Engineer: The target is a cysteine-rich transmembrane CYSTM domain-containing protein from Sordariomycetes, possibly just one domain of it: MCNTISYKLPCEHVQAQTSYCSKAPPPSKKDPSSRKTCRNVTQQNIPYPPPPGYDQRPLPKCPLASCPYEARNRCWNCCWCGKGWNDGGRCSCVMIIDGNEYRCEHICCSTCTAAIDG

The starting design is a 64-residue minibinder: NKRKEFLKKVMKVKAYMKKNYNRAKEKLKNSGYSKKEQKELMKEYLRDMKEMFKRIVREIKAKQ

A model of the two together, with the target as the first chain:
């Protein structure tokens, strides 16, 4: 069986990796990166942070060319709450609103800025 | 009473979010982005803010 493992990255985007079995068609000479799987593909989804045995080191670059998190060199200021120096894909700020705590958890987006002042 | 306390918390969160939305909009006016880009960016911001609001309301309800 072919197997596809999809890793959730800190930016909330997914990196998919496929292992091809002996029944899978060989890679195309014209486009080897578009290899087809056999009929029987298993799918496994790995959350972030990954469980033991599924670590990827170093953390792979997001395959999405427009990823806001990678564009800010994985260090960003939250446009929502103003917290700087976020190093994960979600803002770690705990907001205090009328004496109550709420987690920001904003996902790095196009309106967030890189944390490095220029 | 639980219902009045729930509504009070939701209203305070809404007011906080409205202030953040207006602040972000004003910052974009001085950003160098075109007016069209500003509209698209604020559309994305609002979508994310609505999801954040839904999550916070669920958390407030769960603590009742």
């Amino acid at each position: 069986m072919c197997n596809t493992i999809s890793y959730k990255l800190p930016c909330e985007h997914v990196q998919a990796q496929t292992s091809y079995c002996s029944k899978a068609p060989p890679p195309s000479k014209k486009d080897p990166s578009s290899r087809k799987t056999c009929r029987n593909v298993t799918q496994q989804n790995i959350p972030y942070p990954p469980p033991p045995g599924y670590d990827q080191r170093p953390l792979p670059k997001c395959p999405l060319a427009s990823c806001p998190y990678e564009a800010r060199n994985r260090c960003w200021n939250c446009c929502w709450c103003g917290k700087g120096w976020n190093d994960g894909g979600r803002c770690s700020c705990v907001m205090i609103i009328d004496g109550n705590e709420y987690r920001c958890e904003h996902i790095c987006c196009s309106t967030c800025t890189a944390a490095i002042d220029g | 009473n639980k219902r009045k306390e729930f509504l009070k918390k939701v209203m305070k969160v809404k007011a906080y979010m409205k202030k953040n939305y207006n602040r972000a909009k004003e910052k974009l006016k001085n950003s160098g982005y075109s007016k069209k880009e500003q509209k698209e960016l604020m559309k994305e911001y609002l979508r994310d803010m609505k999801e954040m609001f839904k999550r916070i309301v669920r958390e407030i309800k769960a603590k009742q």

Where do they meet?

Analyst: Two binder helices cover a largely hydrophobic patch formed by the target's Trp80, Met95, Ile97 and Tyr102. Beside it lie the target's charged Arg103 and Glu105 and a loop carrying Ser110 and Thr111. All structures and binding changes here come from computation, not lab measurement.

Engineer: The first trial changes the binder with N1S and M52K. What happens?

Analyst: Computed binding goes down sharply. Asn1, at the binder's tip, has no lasting contact, while Met52 in helix 2 lies against the target's Trp80 and Met95. The variant has no reliable placement, so its contacts are unknown. Burying lysine's charge there is the likelier problem, though the changes aren't separated.

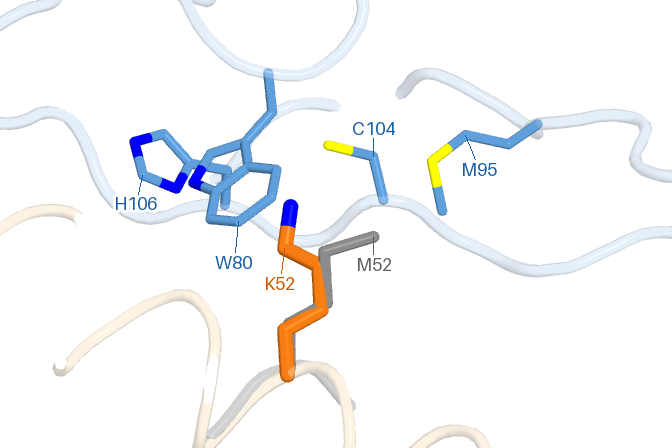
M52K near the target's Trp80, Met95, Cys104 and His106, with the old side chain gray, the new one orange and target residues blue. The close-ups each come from a single predicted structure, whose polar contacts are dashed; the discussion ignores those that don't recur across predictions.

Engineer: What about R55H with I60L, both in helix 2?

Analyst: The pair sends computed binding far down. Arg55 hydrogen-bonds to the backbone of the target's Arg103 and Cys104 and forms a salt bridge with Glu105, while Ile60 touches its Tyr102. No dependable pose emerges. Histidine, shorter and mostly neutral, probably cannot replace arginine, but leucine may contribute.

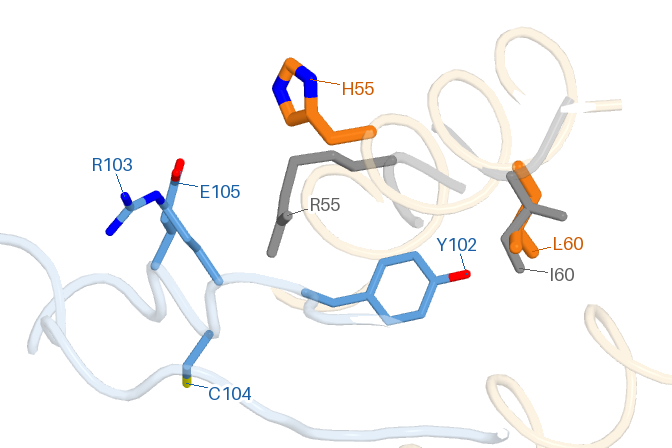
R55H and I60L beside the target's Tyr102, Arg103, Cys104 and Glu105.

Engineer: And Y45F with M52H?

Analyst: Computed binding goes down. Tyr45 in helix 2 rests on the target's Cys79 and Trp80, so both changes affect the tryptophan's surroundings. One removes a hydroxyl and the other adds a polar ring. With the variant's position uncertain, neither can be singled out.

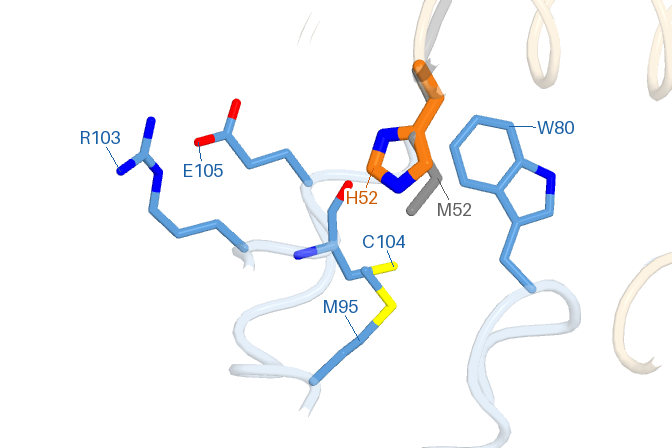
M52H near the target's Trp80, Met95, Cys104 and Glu105.

Engineer: How do K12R and D48Y fare?

Analyst: There is a large drop in computed binding. Lys12 in helix 1 meets the target's Asp98, and Asp48 in helix 2 only grazes its His106 and Cys109. Arginine keeps the charge, whereas tyrosine adds bulk that might crowd the interface, but there is no trustworthy pose to check.

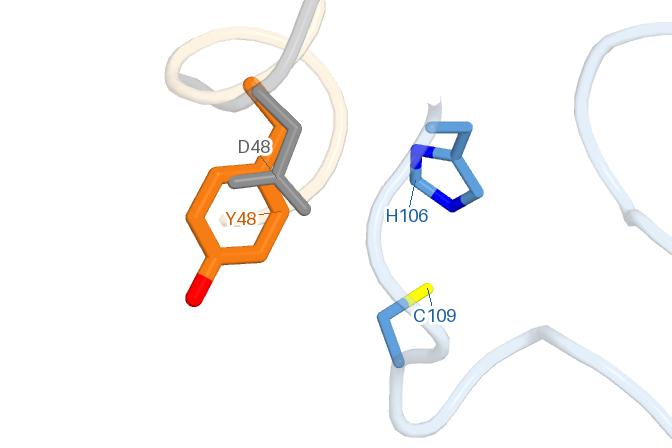
D48Y beside the target's His106 and Cys109.

Engineer: Suppose K12R comes with L41K instead?

Analyst: Computed binding goes down, and the binder finds no clear position. Leu41 in helix 2 sits against the target's Ser110 and Thr111, where lysine may pack less well. Arg12 features in both this decline and the previous one, but never appears alone.

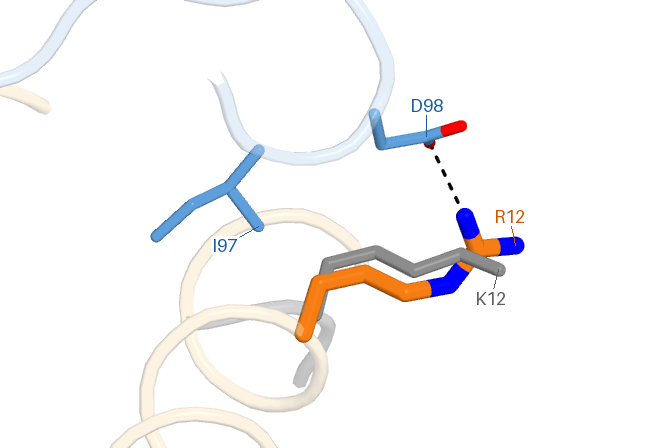
K12R near the target's Ile97 and Asp98.

Engineer: What does L41N with E59V do?

Analyst: It takes computed binding down steeply, leaving the pose unresolved. Asparagine offers less nonpolar surface than Leu41, and valine cannot form the salt bridge between Glu59, in helix 2, and the target's Arg103. Either could matter.

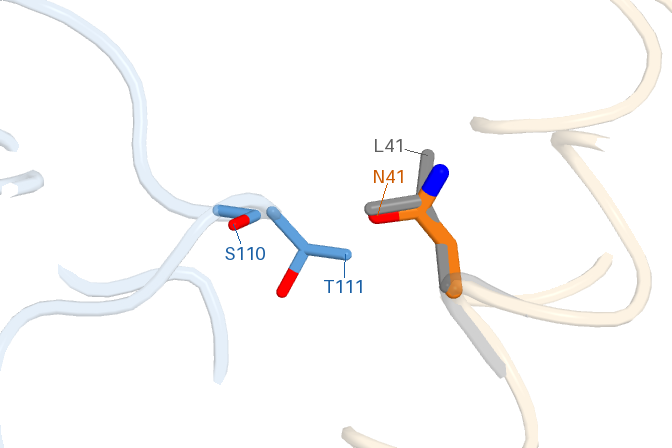
L41N beside the target's Ser110 and Thr111.

Engineer: And M49K alone, in helix 2?

Analyst: Computed binding goes down. Lysine touches the target's Trp80 just as methionine does, and the binder's Glu59 is no longer near the like-charged target Glu105, so the contacts don't explain the loss. Perhaps this spot prefers an uncharged side chain.

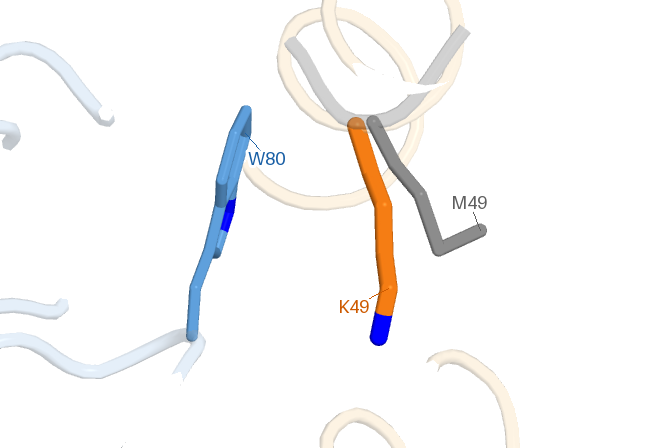
M49K next to the target's Trp80.

Engineer: The next trial pairs N20L with M52H. What is the result?

Analyst: Computed binding goes up, making this the running best. In helix 1, Leu20 gives up asparagine's hydrogen bond to the backbone of the target's Trp80 but stays against that residue. His52 keeps Trp80, loses Met95 and hydrogen-bonds to the Glu105 backbone. The binder's Val13 also reaches the target's Ile97, and its Lys27 reaches Thr111. Since M52H accompanied a decline earlier, leucine's nonpolar surface may be what helps, though it isn't isolated.

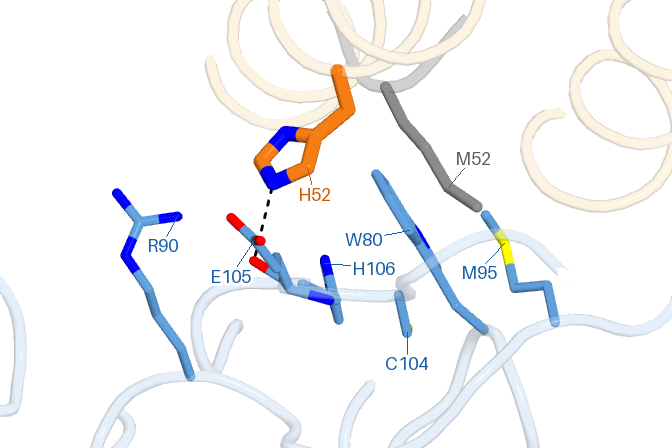
M52H among the target's Trp80, Met95, Glu105 and His106.

Engineer: With Leu20 and His52 carried forward, what does I60V do?

Analyst: Computed binding goes a long way down. Ile60 leans on the target's Tyr102, and with valine no convincing complex forms. Valine is just one carbon smaller, which suggests this contact depends on isoleucine's reach.

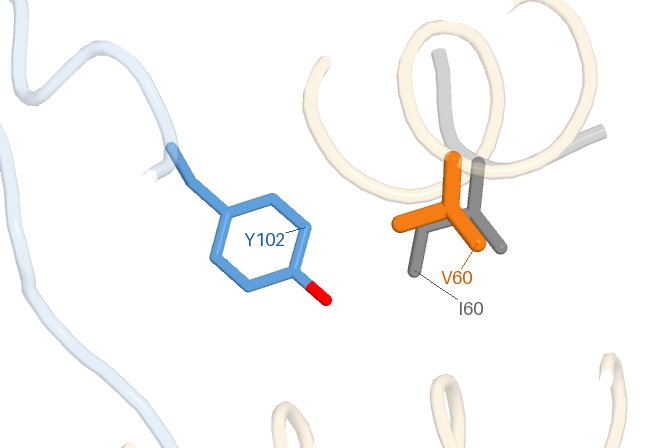
I60V next to the target's Tyr102.

Engineer: What about K9L and L28I, in helix 1?

Analyst: Together they drive computed binding down heavily, and the placement becomes uncertain. Lys9 only brushes the target's Asn100 and Tyr102, while Leu28 contacts its Thr111. Losing a surface charge or adding a beta-branched residue to the helix might be responsible.

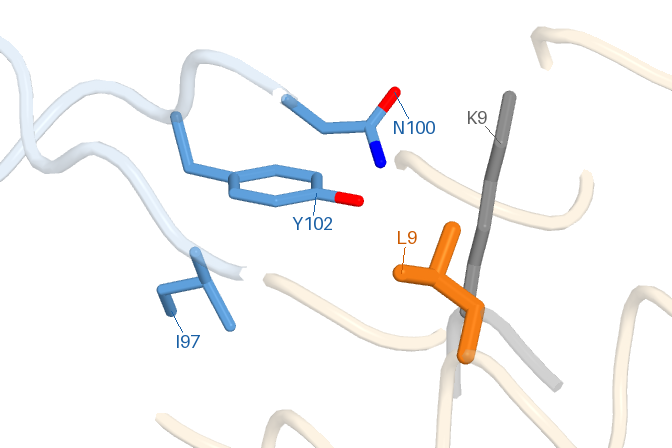
K9L near the target's Ile97, Asn100 and Tyr102.

Engineer: And K63R, at the end of helix 2?

Analyst: Computed binding goes down markedly, with no credible pose. Lys63 hardly meets the target's Glu101 and arginine keeps its charge, so the contacts offer no explanation.

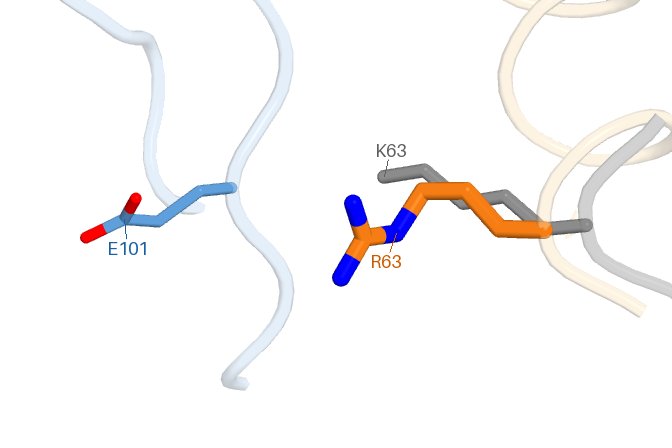
K63R near the target's Glu101.

Engineer: How about L41R with M49K?

Analyst: The fall in computed binding is large. Leu41 touches the target's Ser110 and Met49 its Trp80, so positive charges replace nonpolar contacts, and the binder has no settled position. M49K was unfavorable alone in the starting design, but arginine's share is unknown.

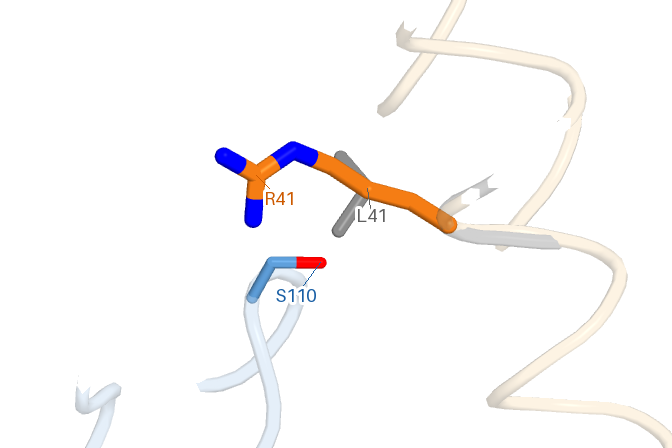
L41R beside the target's Ser110.

Engineer: What comes of Y16Q with H52F?

Analyst: Computed binding goes up, and both changes enter the running best. In helix 1, Gln16 keeps tyrosine's contact with the target's Ile97 but loses Met95 and a hydrogen bond to the Trp80 backbone. Phe52 trades histidine's Glu105 contacts for packing against Met95 and Cys104, while keeping Trp80. The binder's Tyr45 gains the target's Cys79 and His106, and its Asp48 gains Trp80. Phenylalanine plausibly fills the hydrophobic patch better, but this pair cannot show that by itself.

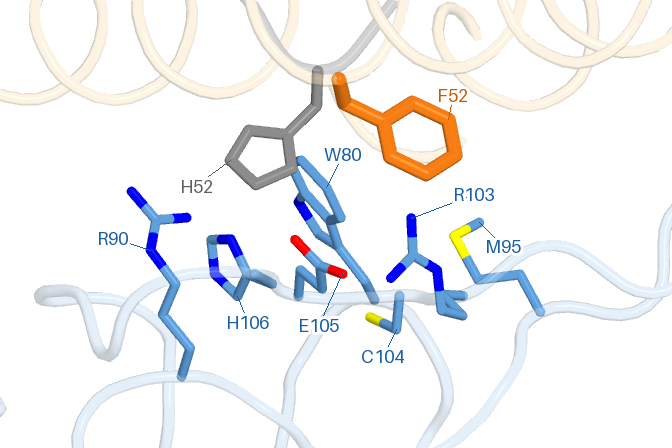
H52F among the target's Trp80, Met95, Cys104 and Glu105.

Engineer: What if F52H restores the histidine, with Gln16 kept?

Analyst: Then computed binding goes down, so Phe52 stays. Histidine hydrogen-bonds to the target's Arg90 and the Glu105 backbone but leaves Met95 and Cys104. The binder's Asp48 also loses Trp80 and a salt bridge with Arg90. This isolates position 52 and suggests that nonpolar packing is worth more here than those hydrogen bonds.

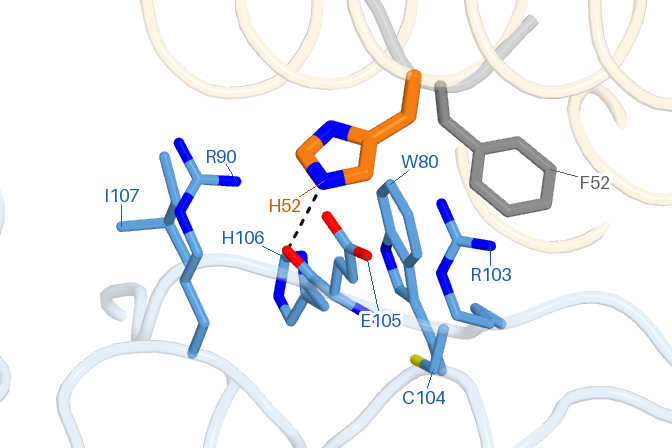
F52H near the target's Trp80, Arg90, Cys104 and Glu105.

Engineer: And A24E, in helix 1?

Analyst: Up goes computed binding, and Glu24 joins the running best. Alanine scarcely reaches the target's Thr111. Glutamate lies against Cys109 and Ser110 and hydrogen-bonds to the backbone and side chains of Ser110 and Thr111. The binder's Arg23 gains a hydrogen bond to the target's Cys79 backbone, while its Lys27 loses one to Thr111. A carboxylate readily accepts bonds from amides and hydroxyls, which probably explains its fit to this loop.

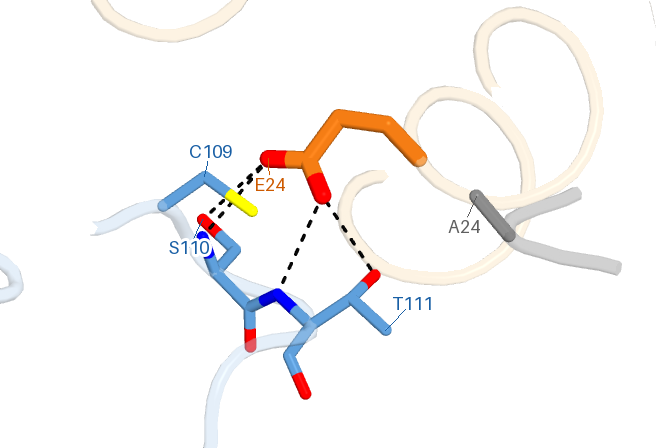
A24E beside the target's Cys109, Ser110 and Thr111.

Engineer: From there, what do F52W and R55I do?

Analyst: Computed binding goes down by a wide margin, and no firm pose remains. Tryptophan may be too large for Phe52's place against the target's Trp80 and Met95. Isoleucine cannot reproduce Arg55's backbone hydrogen bonds or its salt bridge with the target's Glu105. Either may be enough.

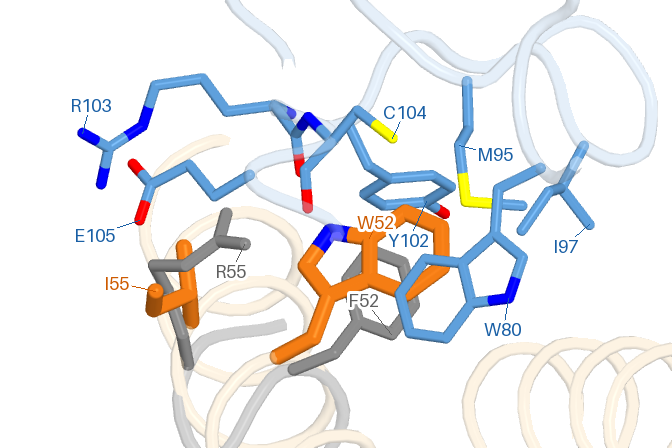
F52W and R55I near the target's Trp80, Met95, Arg103 and Glu105.

Engineer: And Q16L with R55Q?

Analyst: That brings computed binding well down, without a reliable complex. Leucine looks reasonable for Gln16's contact with the target's Ile97, whereas glutamine lacks Arg55's charge and reach toward Glu105. Every replacement of Arg55 accompanies a large loss, which implicates it, though always alongside another change.

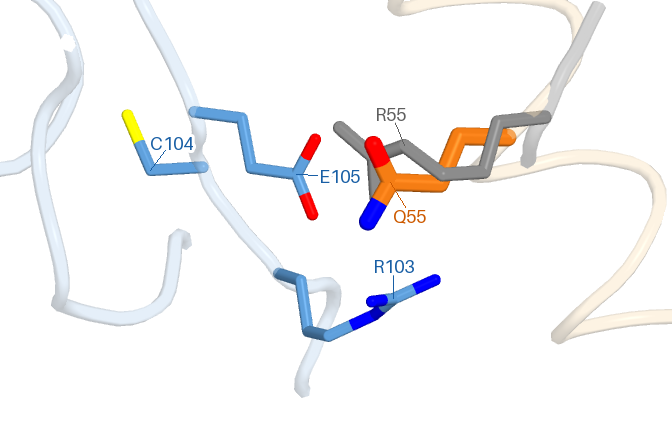
R55Q beside the target's Arg103, Cys104 and Glu105.

Engineer: What about E37D with L41G, in helix 2?

Analyst: Computed binding goes down sharply. In the running best, Glu37 touches the target's Ser66 and Leu41 its Pro68, and neither shorter replacement holds a contact. The binder's Glu24 also loses packing against the target's Ser110, and its Glu44 against His13. Glycine may loosen the helix as well.

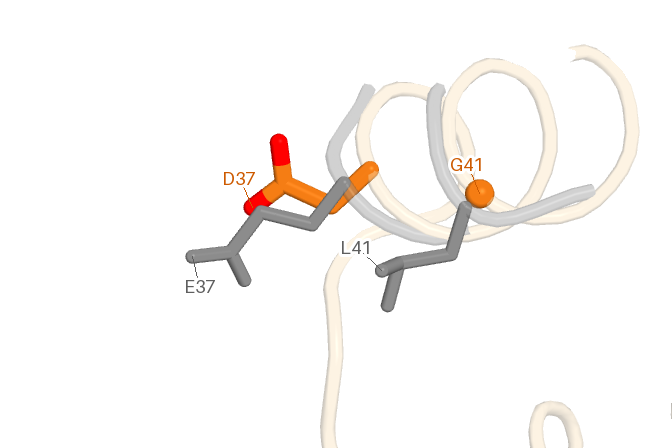
L41G and E37D, with no target residue near enough to be drawn.

Engineer: Which design is best overall?

Analyst: The one carrying Y16Q, N20L, A24E and M52F. Its computed binding is far above the start's, and its interface is predicted with confidence: NKRKEFLKKVMKVKAQMKKLYNREKEKLKNSGYSKKEQKELMKEYLRDMKEFFKRIVREIKAKQ

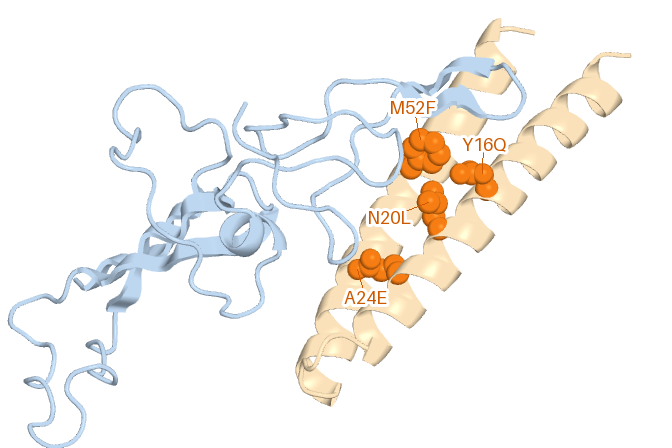
The whole final complex, with the target pale blue, the binder pale orange and side chains that differ from the start as orange spheres.

Engineer: So what does this target want from a binder?

Analyst: The predictions favor nonpolar cover for the target's Trp80, supplied by the binder's Met17, Leu20, Tyr45, Met49 and Phe52, with Phe52 also reaching Met95. The target's Tyr102 takes the aliphatic Val13, Ile56 and Ile60. Around that core, they favor polar partners: Glu24 for the target's Ser110 and Thr111, Arg55 for its Glu105 and neighboring backbone, and probably Glu59 for its Arg103.

Single changes argue against lysine at binder position 49, histidine in place of Phe52, valine at 60 and, for unclear reasons, arginine at 63. Paired changes suggest, less firmly, keeping Arg55 and Leu41 and avoiding lysine or tryptophan at 52.